# Mutating a minibinder against a YceI-like protein

The target is a lipid/polyisoprenoid-binding YceI-like domain-containing protein from Verrucomicrobiota.

Target sequence: MFPRFALLLVCLSPGVLHAGERPLAIDFAQSQVEVLVKATVDSFTGHLTRFEPMITVGDDGMVSHARLAFHFRDVDTGKPKRDEAMHEWQHTSEHPDGEFILGSLHANPDQGFTAAGWLTFHGVRRELSFPATVTKDGTLYAIDGNAAVDTREYGLPIIRMFGLLKVDPVVHVRFHVQGRLPASAATAAVSP

Starting minibinder: PSEEEVERIVVKLARMLGAGDDEEVIKEQLRRWLRKNANASREDIEEEGDNMVLFMSLMVPDDEEEFRRLTRRAVDALMAWIERKAAQ

Here is the predicted structure of the unmutated complex.
Amino acid sequence: MFPRFALLLVCLSPGVLHAGERPLAIDFAQSQVEVLVKATVDSFTGHLTRFEPMITVGDDGMVSHARLAFHFRDVDTGKPKRDEAMHEWQHTSEHPDGEFILGSLHANPDQGFTAAGWLTFHGVRRELSFPATVTKDGTLYAIDGNAAVDTREYGLPIIRMFGLLKVDPVVHVRFHVQGRLPASAATAAVSP
Amino acid sequence: PSEEEVERIVVKLARMLGAGDDEEVIKEQLRRWLRKNANASREDIEEEGDNMVLFMSLMVPDDEEEFRRLTRRAVDALMAWIERKAAQ
Repeated sequence: MFPRFALLLVCLSPGVLHAGERPLAIDFAQSQVEVLVKATVDSFTGHLTRFEPMITVGDDGMVSHARLAFHFRDVDTGKPKRDEAMHEWQHTSEHPDGEFILGSLHANPDQGFTAAGWLTFHGVRRELSFPATVTKDGTLYAIDGNAAVDTREYGLPIIRMFGLLKVDPVVHVRFHVQGRLPASAATAAVSP
Repeated sequence: PSEEEVERIVVKLARMLGAGDDEEVIKEQLRRWLRKNANASREDIEEEGDNMVLFMSLMVPDDEEEFRRLTRRAVDALMAWIERKAAQ
């Protein structure tokens, strides 16, 4: 009984299921995810201090799969009291994690790519589309994007004061993720 | 607390948050909000107060103690105003 389920579990292993797909070795020191939040009178920027990107490239040199997972407590706005207010607003104790899974990446003439996928945030899963660029220099890939995320679509209230001042419910996520295709086994066998 | 007192508290809060509008513009926005919320329950007003505290904590975290104090005063004054109007 259990050996048959174990075989099925092995067949469901992520990141190695498709022939010809190769995972990027992510350079976290050169990668970042930022969130810009605007209000009537001011703005602030949050940074993900940790995140879990997984990006694969197919035989054609194109991105074939991408996933970015994060914990909401890894968002750092530079002020601990603001971080706590954000956790209260989005109920982080009940919804500690978020995830984006790429669904499609469509090349645009002269404009890079249009990325579309599914963002899970605040326990709600919604389709999200945004412009992105993918650049390649040898084995190095750099992926940049700027996504507008309407927090109302995820069931979050507008933060406001008497309708006079408000936090813009549309937040702007800017990211830069870079990594390298690892050297092949044949390339690695070629000594220094 | 009188309607004039509620207006004065809200103008002070808006100024502390950096609103540059003329005082009368701020008061008119408050009056519009009050008309829209004239039938608000106590629960609705408490939720608005929670939103105000959250807004202040997100945007002006360095002055949290003073802003929390003024927000409490504004919430209490608004609740008293709504209750007085409902008792008419």

Nothing here was measured in an assay: every structure and every effect on binding is a model's prediction.

## Step 1: Trp33Ile and Asn51Trp

Problem: What happens with Trp33Ile in binder helix 2 and Asn51Trp in helix 3?

Solution: Predicted affinity decreases. Originally, Trp33 rests on target Phe162, while Asn51 only grazes target Ile158, Ile159 and Arg160. The mutant cannot be placed reliably, and neither mutation can be blamed alone.

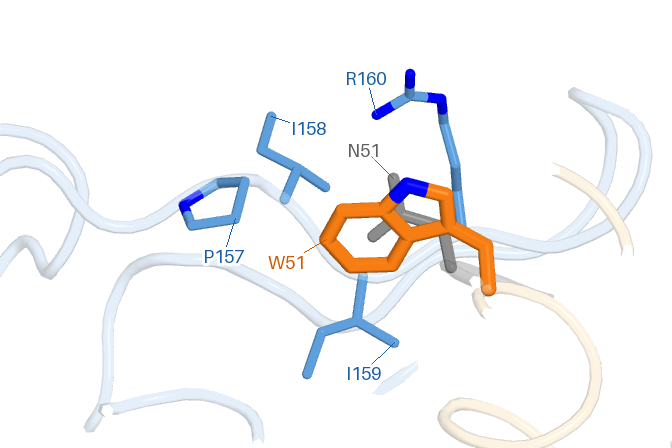
Asn51Trp near target Pro157 to Arg160, with the old side chain gray, the new one orange and target residues blue. Each close-up shows one of several predicted models, with close polar atoms joined by dashes; the text follows the consensus of the predictions, so the two can differ.

## Step 2: Val10Trp

Problem: How does a larger side chain in helix 1, Val10Trp, fare?

Solution: It lowers predicted affinity. Val10 sits against target Phe162, and tryptophan may be too bulky there, though no dependable pose emerges to confirm this.

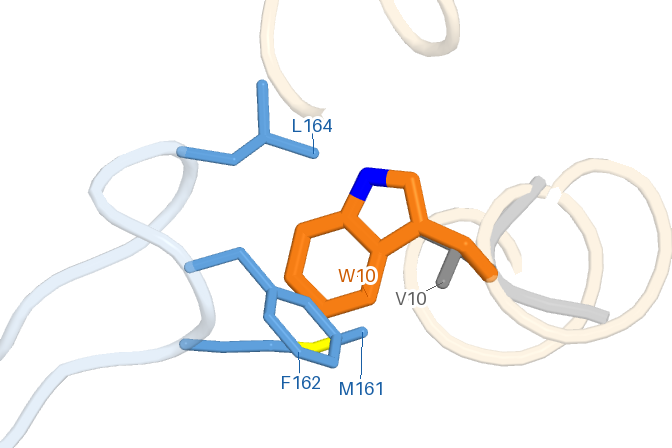
Val10Trp laid onto the earlier pose, near target Met161, Phe162 and Leu164.

## Step 3: Met52Tyr

Problem: What does Met52Tyr do in helix 3?

Solution: Predicted affinity falls. The flexible methionine lies against target Met161 and Phe162. A rigid ring with a polar hydroxyl may suit this greasy patch less well, but the mutant's placement is uncertain.

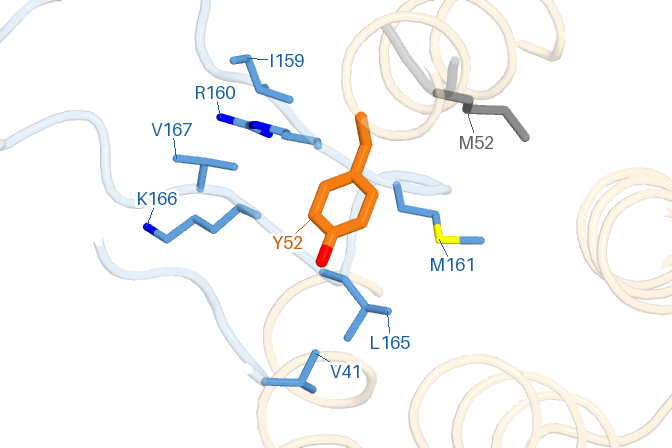
Met52Tyr with target residues including Ile159, Met161 and Leu165.

## Step 4: Leu13Met and Leu58Glu

Problem: What comes of pairing Leu13Met in helix 1 with Leu58Glu in helix 3?

Solution: The pair decreases predicted affinity. Leu13 touches target Met161, while Leu58 nestles among target Ala85, Met86 and Ile159 and makes a backbone hydrogen bond to target Arg82. Putting a charge among nonpolar neighbours is a plausible cost, but the mutations come together and yield no trustworthy pose.

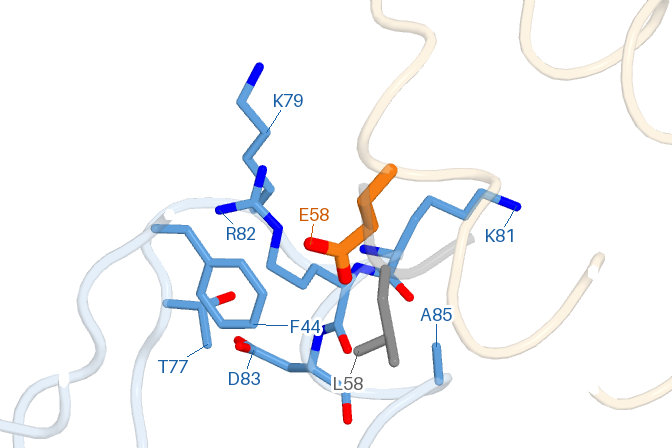
Leu58Glu laid onto the earlier pose, with target residues including Phe44, Arg82 and Ala85.

## Step 5: Trp33Ile and Glu64Asn

Problem: How does Trp33Ile behave alongside Glu64Asn in helix 4?

Solution: Predicted affinity drops. The mutations remove the ring that meets target Phe162 and the charge that forms a salt bridge with target Lys81. Either loss could matter, and the new contacts are unresolved.

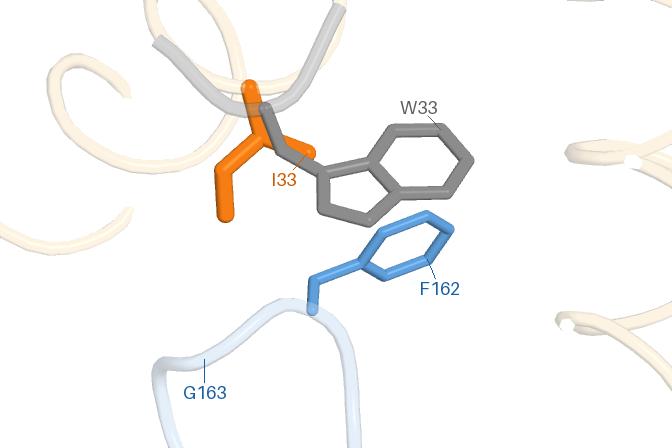
Trp33Ile beside target Phe162 and Gly163.

## Step 6: Phe55Leu and Asp62Ile

Problem: What follows from Phe55Leu in helix 3 and Asp62Ile in the next loop?

Solution: Predicted affinity is about unchanged, so the starting design remains the running best. Leu55 keeps target Ile159 and Leu165 but loses the phenylalanine's reach to Ala39, Lys166 and Val167. Ile62 gives up the salt bridge with target Lys79. A new contact between binder Ala14 and target Met161 may partly compensate.

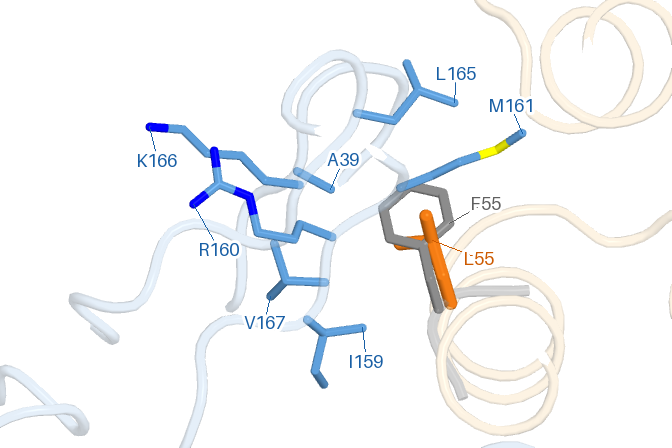
Phe55Leu with target residues including Ala39, Ile159, Leu165 and Val167.

## Step 7: Val60Pro and Asp62Asn

Problem: How does that loop respond to Val60Pro and Asp62Asn?

Solution: Predicted affinity increases, and both mutations enter the running best. Val60 has no lasting target contact, whereas Pro60 leans on target Lys79. Asn62 loses the salt bridge to that lysine, and binder Pro61 also lets go of it. Proline may help by stiffening the loop, although its effect is not isolated.

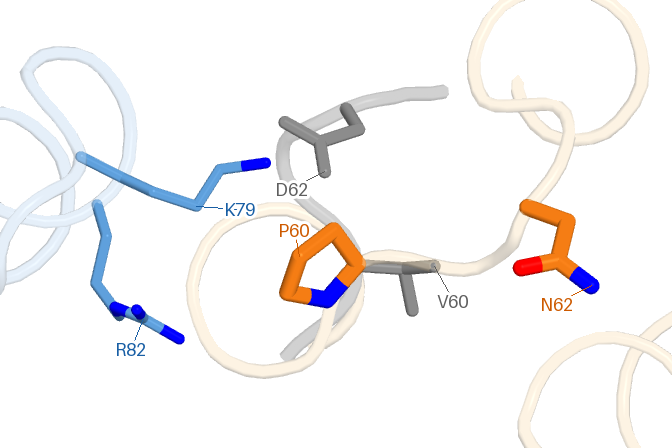
Val60Pro and Asp62Asn near target Lys79 and Arg82.

## Step 8: Gln29Met and Met52Phe

Problem: What is the effect of Gln29Met in helix 2 with Met52Phe in helix 3?

Solution: Together they reduce predicted affinity. Residue 29 still meets target Leu164, and residue 52 still meets target Met161 and Phe162, so the contacts do not explain the decline.

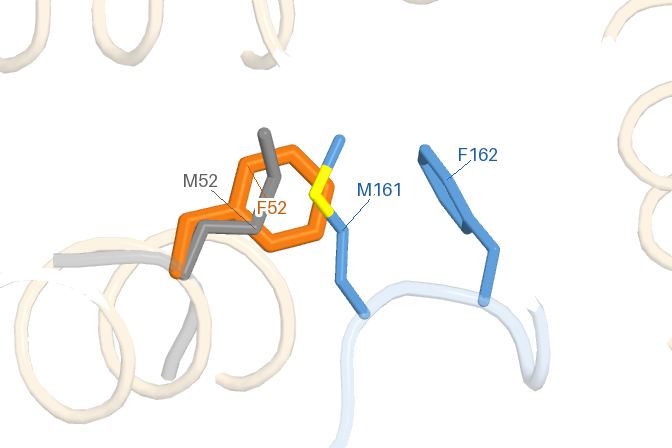
Met52Phe beside target Met161 and Phe162.

## Step 9: Asn39Ala and Met52Phe

Problem: What if Met52Phe comes with the loop mutation Asn39Ala?

Solution: Predicted affinity decreases. Residue 39 has no stable target contact in either form, and Phe52 keeps the methionine's partners. Binder Glu48 even gains a salt bridge with target Arg160. Met52Phe, shared with step 8, is a suspect but is not tested alone.

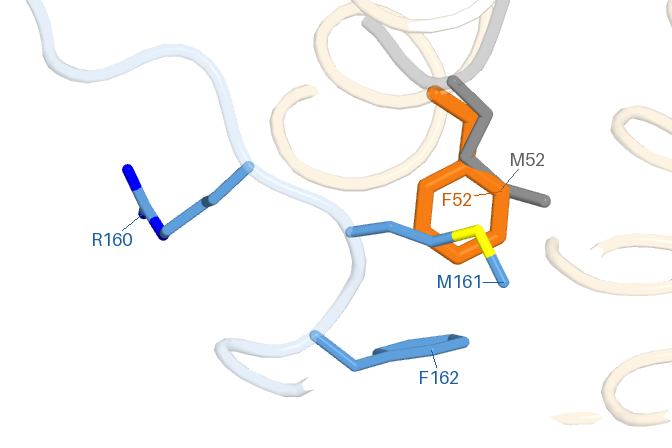
Met52Phe with target Arg160, Met161 and Phe162.

## Step 10: Leu17Val and Glu64Ala

Problem: How do two shorter side chains, Leu17Val in helix 1 and Glu64Ala in helix 4, fare?

Solution: Predicted affinity falls steeply. In the running best, Leu17 touches target Leu165 and Glu64 pairs with target Lys81. Valine has less reach and alanine has no charge, so both interactions may suffer, but the model settles on no clear arrangement.

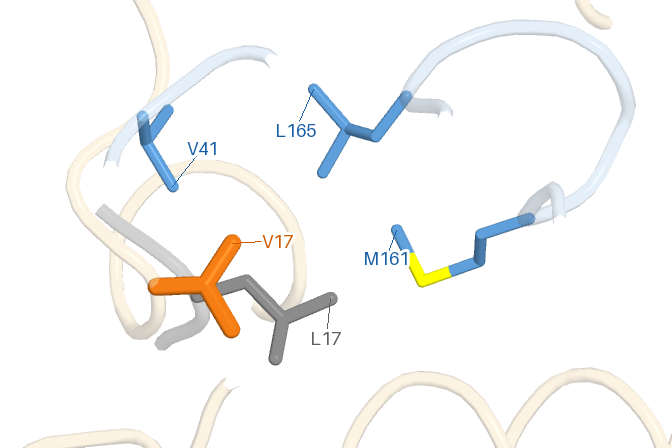
Leu17Val near target Val41, Met161 and Leu165.

## Step 11: Arg42Glu

Problem: What does reversing a charge in helix 3, Arg42Glu, do?

Solution: Predicted affinity increases greatly, and Glu42 joins the running best. Neither side chain holds a steady contact with the target, yet the binder shifts. Binder Leu17 moves from target Leu165 to Lys81, binder Glu23 forms a salt bridge with that lysine, and binder Phe55 gains target Val41. Meanwhile, binder Val10 and Ile26 leave target Phe162 and Leu164, respectively. The effect appears indirect, perhaps through an altered charge balance that favors the new pose.

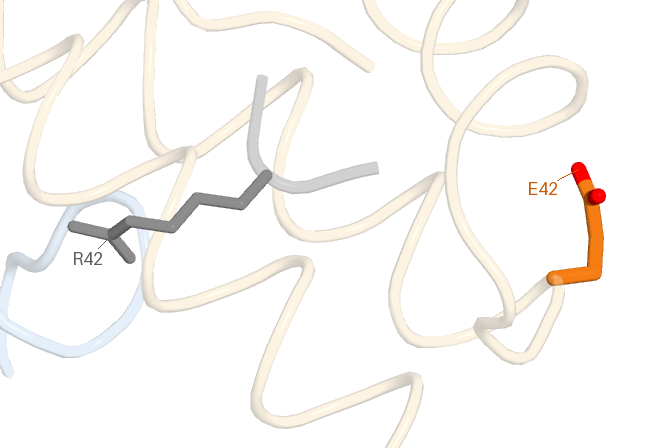
Arg42Glu with the old binder laid onto the new pose and no target residue close enough to draw.

## Step 12: Leu54Ile

Problem: What happens when Leu54Ile moves a side-chain branch in helix 3?

Solution: The result is a large decrease in predicted affinity. Leu54 spans target Ala85, Trp89 and Ile159, whereas Ile54 retains only Ile159. The pose shifts, and the contacts gained in step 11 disappear. Branching closer to the backbone probably keeps isoleucine from reaching the target helix, despite its similar hydrophobicity.

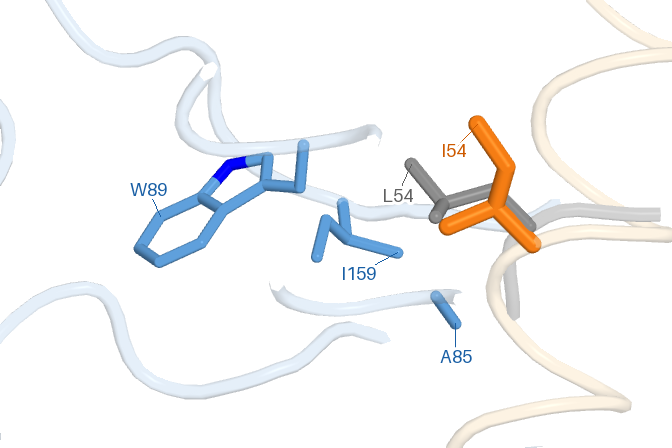
Leu54Ile with target Ala85, Trp89 and Ile159.

## Step 13: Glu48Tyr and Arg69Glu

Problem: How do Glu48Tyr in helix 3 and Arg69Glu in helix 4 affect the design?

Solution: They sharply lower predicted affinity. Tyr48 still touches target Phe162, but its hydrogen bond goes to the backbone of Gly163 instead of Phe162. Binder Trp81 also loses Phe162, and binder Leu17 and Pro60 lose target Lys81 and Arg82. Residue 69 has no persistent target contact either way, but step 11 shows that such a charge reversal can still matter.

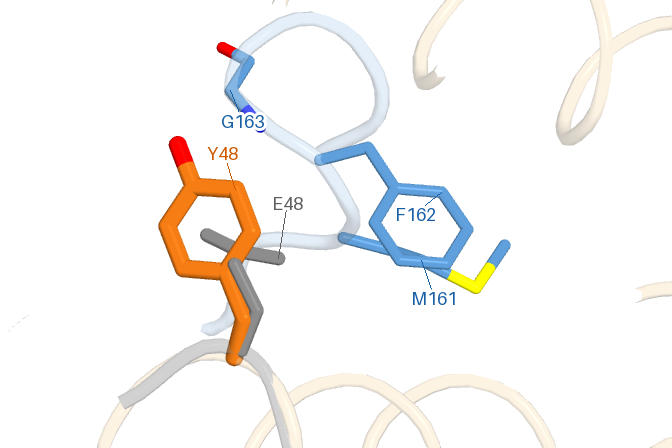
Glu48Tyr near target Met161, Phe162 and Gly163.

## Step 14: Phe55Tyr and Leu70Val

Problem: What results from Phe55Tyr in helix 3 and Leu70Val in helix 4?

Solution: Predicted affinity holds roughly steady, and neither mutation is kept. Tyr55 preserves the contacts with target Ile159, Met161, Leu165, Lys166 and Val167 but loses Val41, which the shortened binder residue 70 now only brushes. Close packing on Val41 therefore seems dispensable.

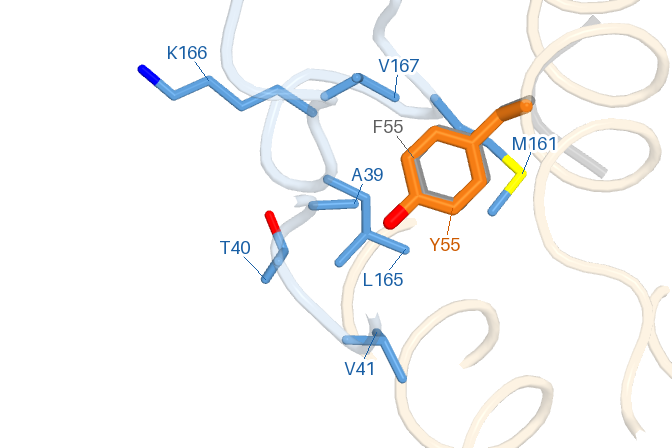
Phe55Tyr with target residues including Val41, Met161, Leu165 and Val167.

## Step 15: Gly18Tyr and Met52Phe

Problem: What happens when Gly18Tyr in helix 1 accompanies Met52Phe?

Solution: Predicted affinity rises, and both mutations are carried forward. Tyr18 lies against target Lys81, where glycine offers no steady contact, and binder Ser57 gains a backbone-to-backbone hydrogen bond with target Arg82. Phe52 keeps target Met161 and Phe162. Steps 8 and 9 make Tyr18 the likelier contributor, but the pose has since shifted and neither mutation is isolated.

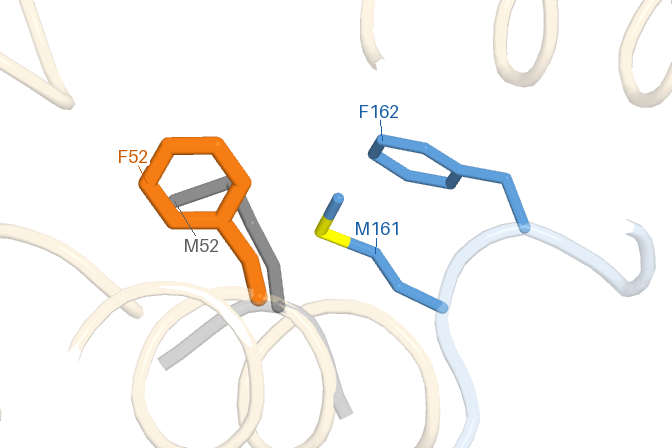
Met52Phe next to target Met161 and Phe162.

## The final design

The best design overall carries Gly18Tyr, Arg42Glu, Met52Phe, Val60Pro and Asp62Asn. Its predicted affinity is far above the starting design's, and its interface is modelled with confidence.

Final sequence: PSEEEVERIVVKLARMLYAGDDEEVIKEQLRRWLRKNANASEEDIEEEGDNFVLFMSLMPPNDEEEFRRLTRRAVDALMAWIERKAAQ

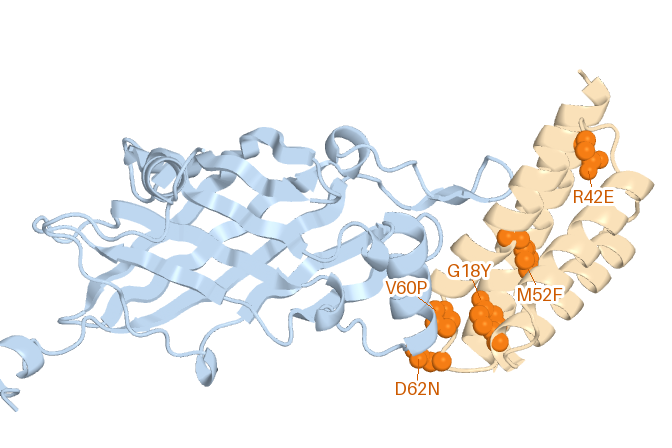
The final complex, with the target pale blue, the binder pale orange and side chains that differ from the start as orange spheres.

## What this target wants from a binder

The predictions favor a hydrophobic face on binder helix 3. Leucine at 54 bridges target Ala85, Trp89 and Ile159, with binder Leu58 alongside. Position 55 covers target Ile159 and Leu165 and appears more tolerant, accepting leucine or tyrosine in paired mutations. Methionine or, depending on context, phenylalanine at 52 meets target Met161 and Phe162. Binder Leu30, Leu78 and Trp81 surround that Phe162, while binder Glu48 hydrogen-bonds to its backbone.

Around target Lys81, the favored design combines packing from binder Leu17 and Tyr18 with the negative charge of binder Glu23. Nearby, binder Pro60 meets target Lys79 and Arg82. Glutamate at binder position 42 is strongly preferred to arginine, despite lacking a steady contact.

The predictions argue against tryptophan at binder position 10 and tyrosine at 52 in the starting design, and especially against isoleucine at 54. Paired mutations also suggest, less firmly, that it is best to avoid charging position 58, shortening Leu17, or replacing Trp33, Glu48 or Glu64.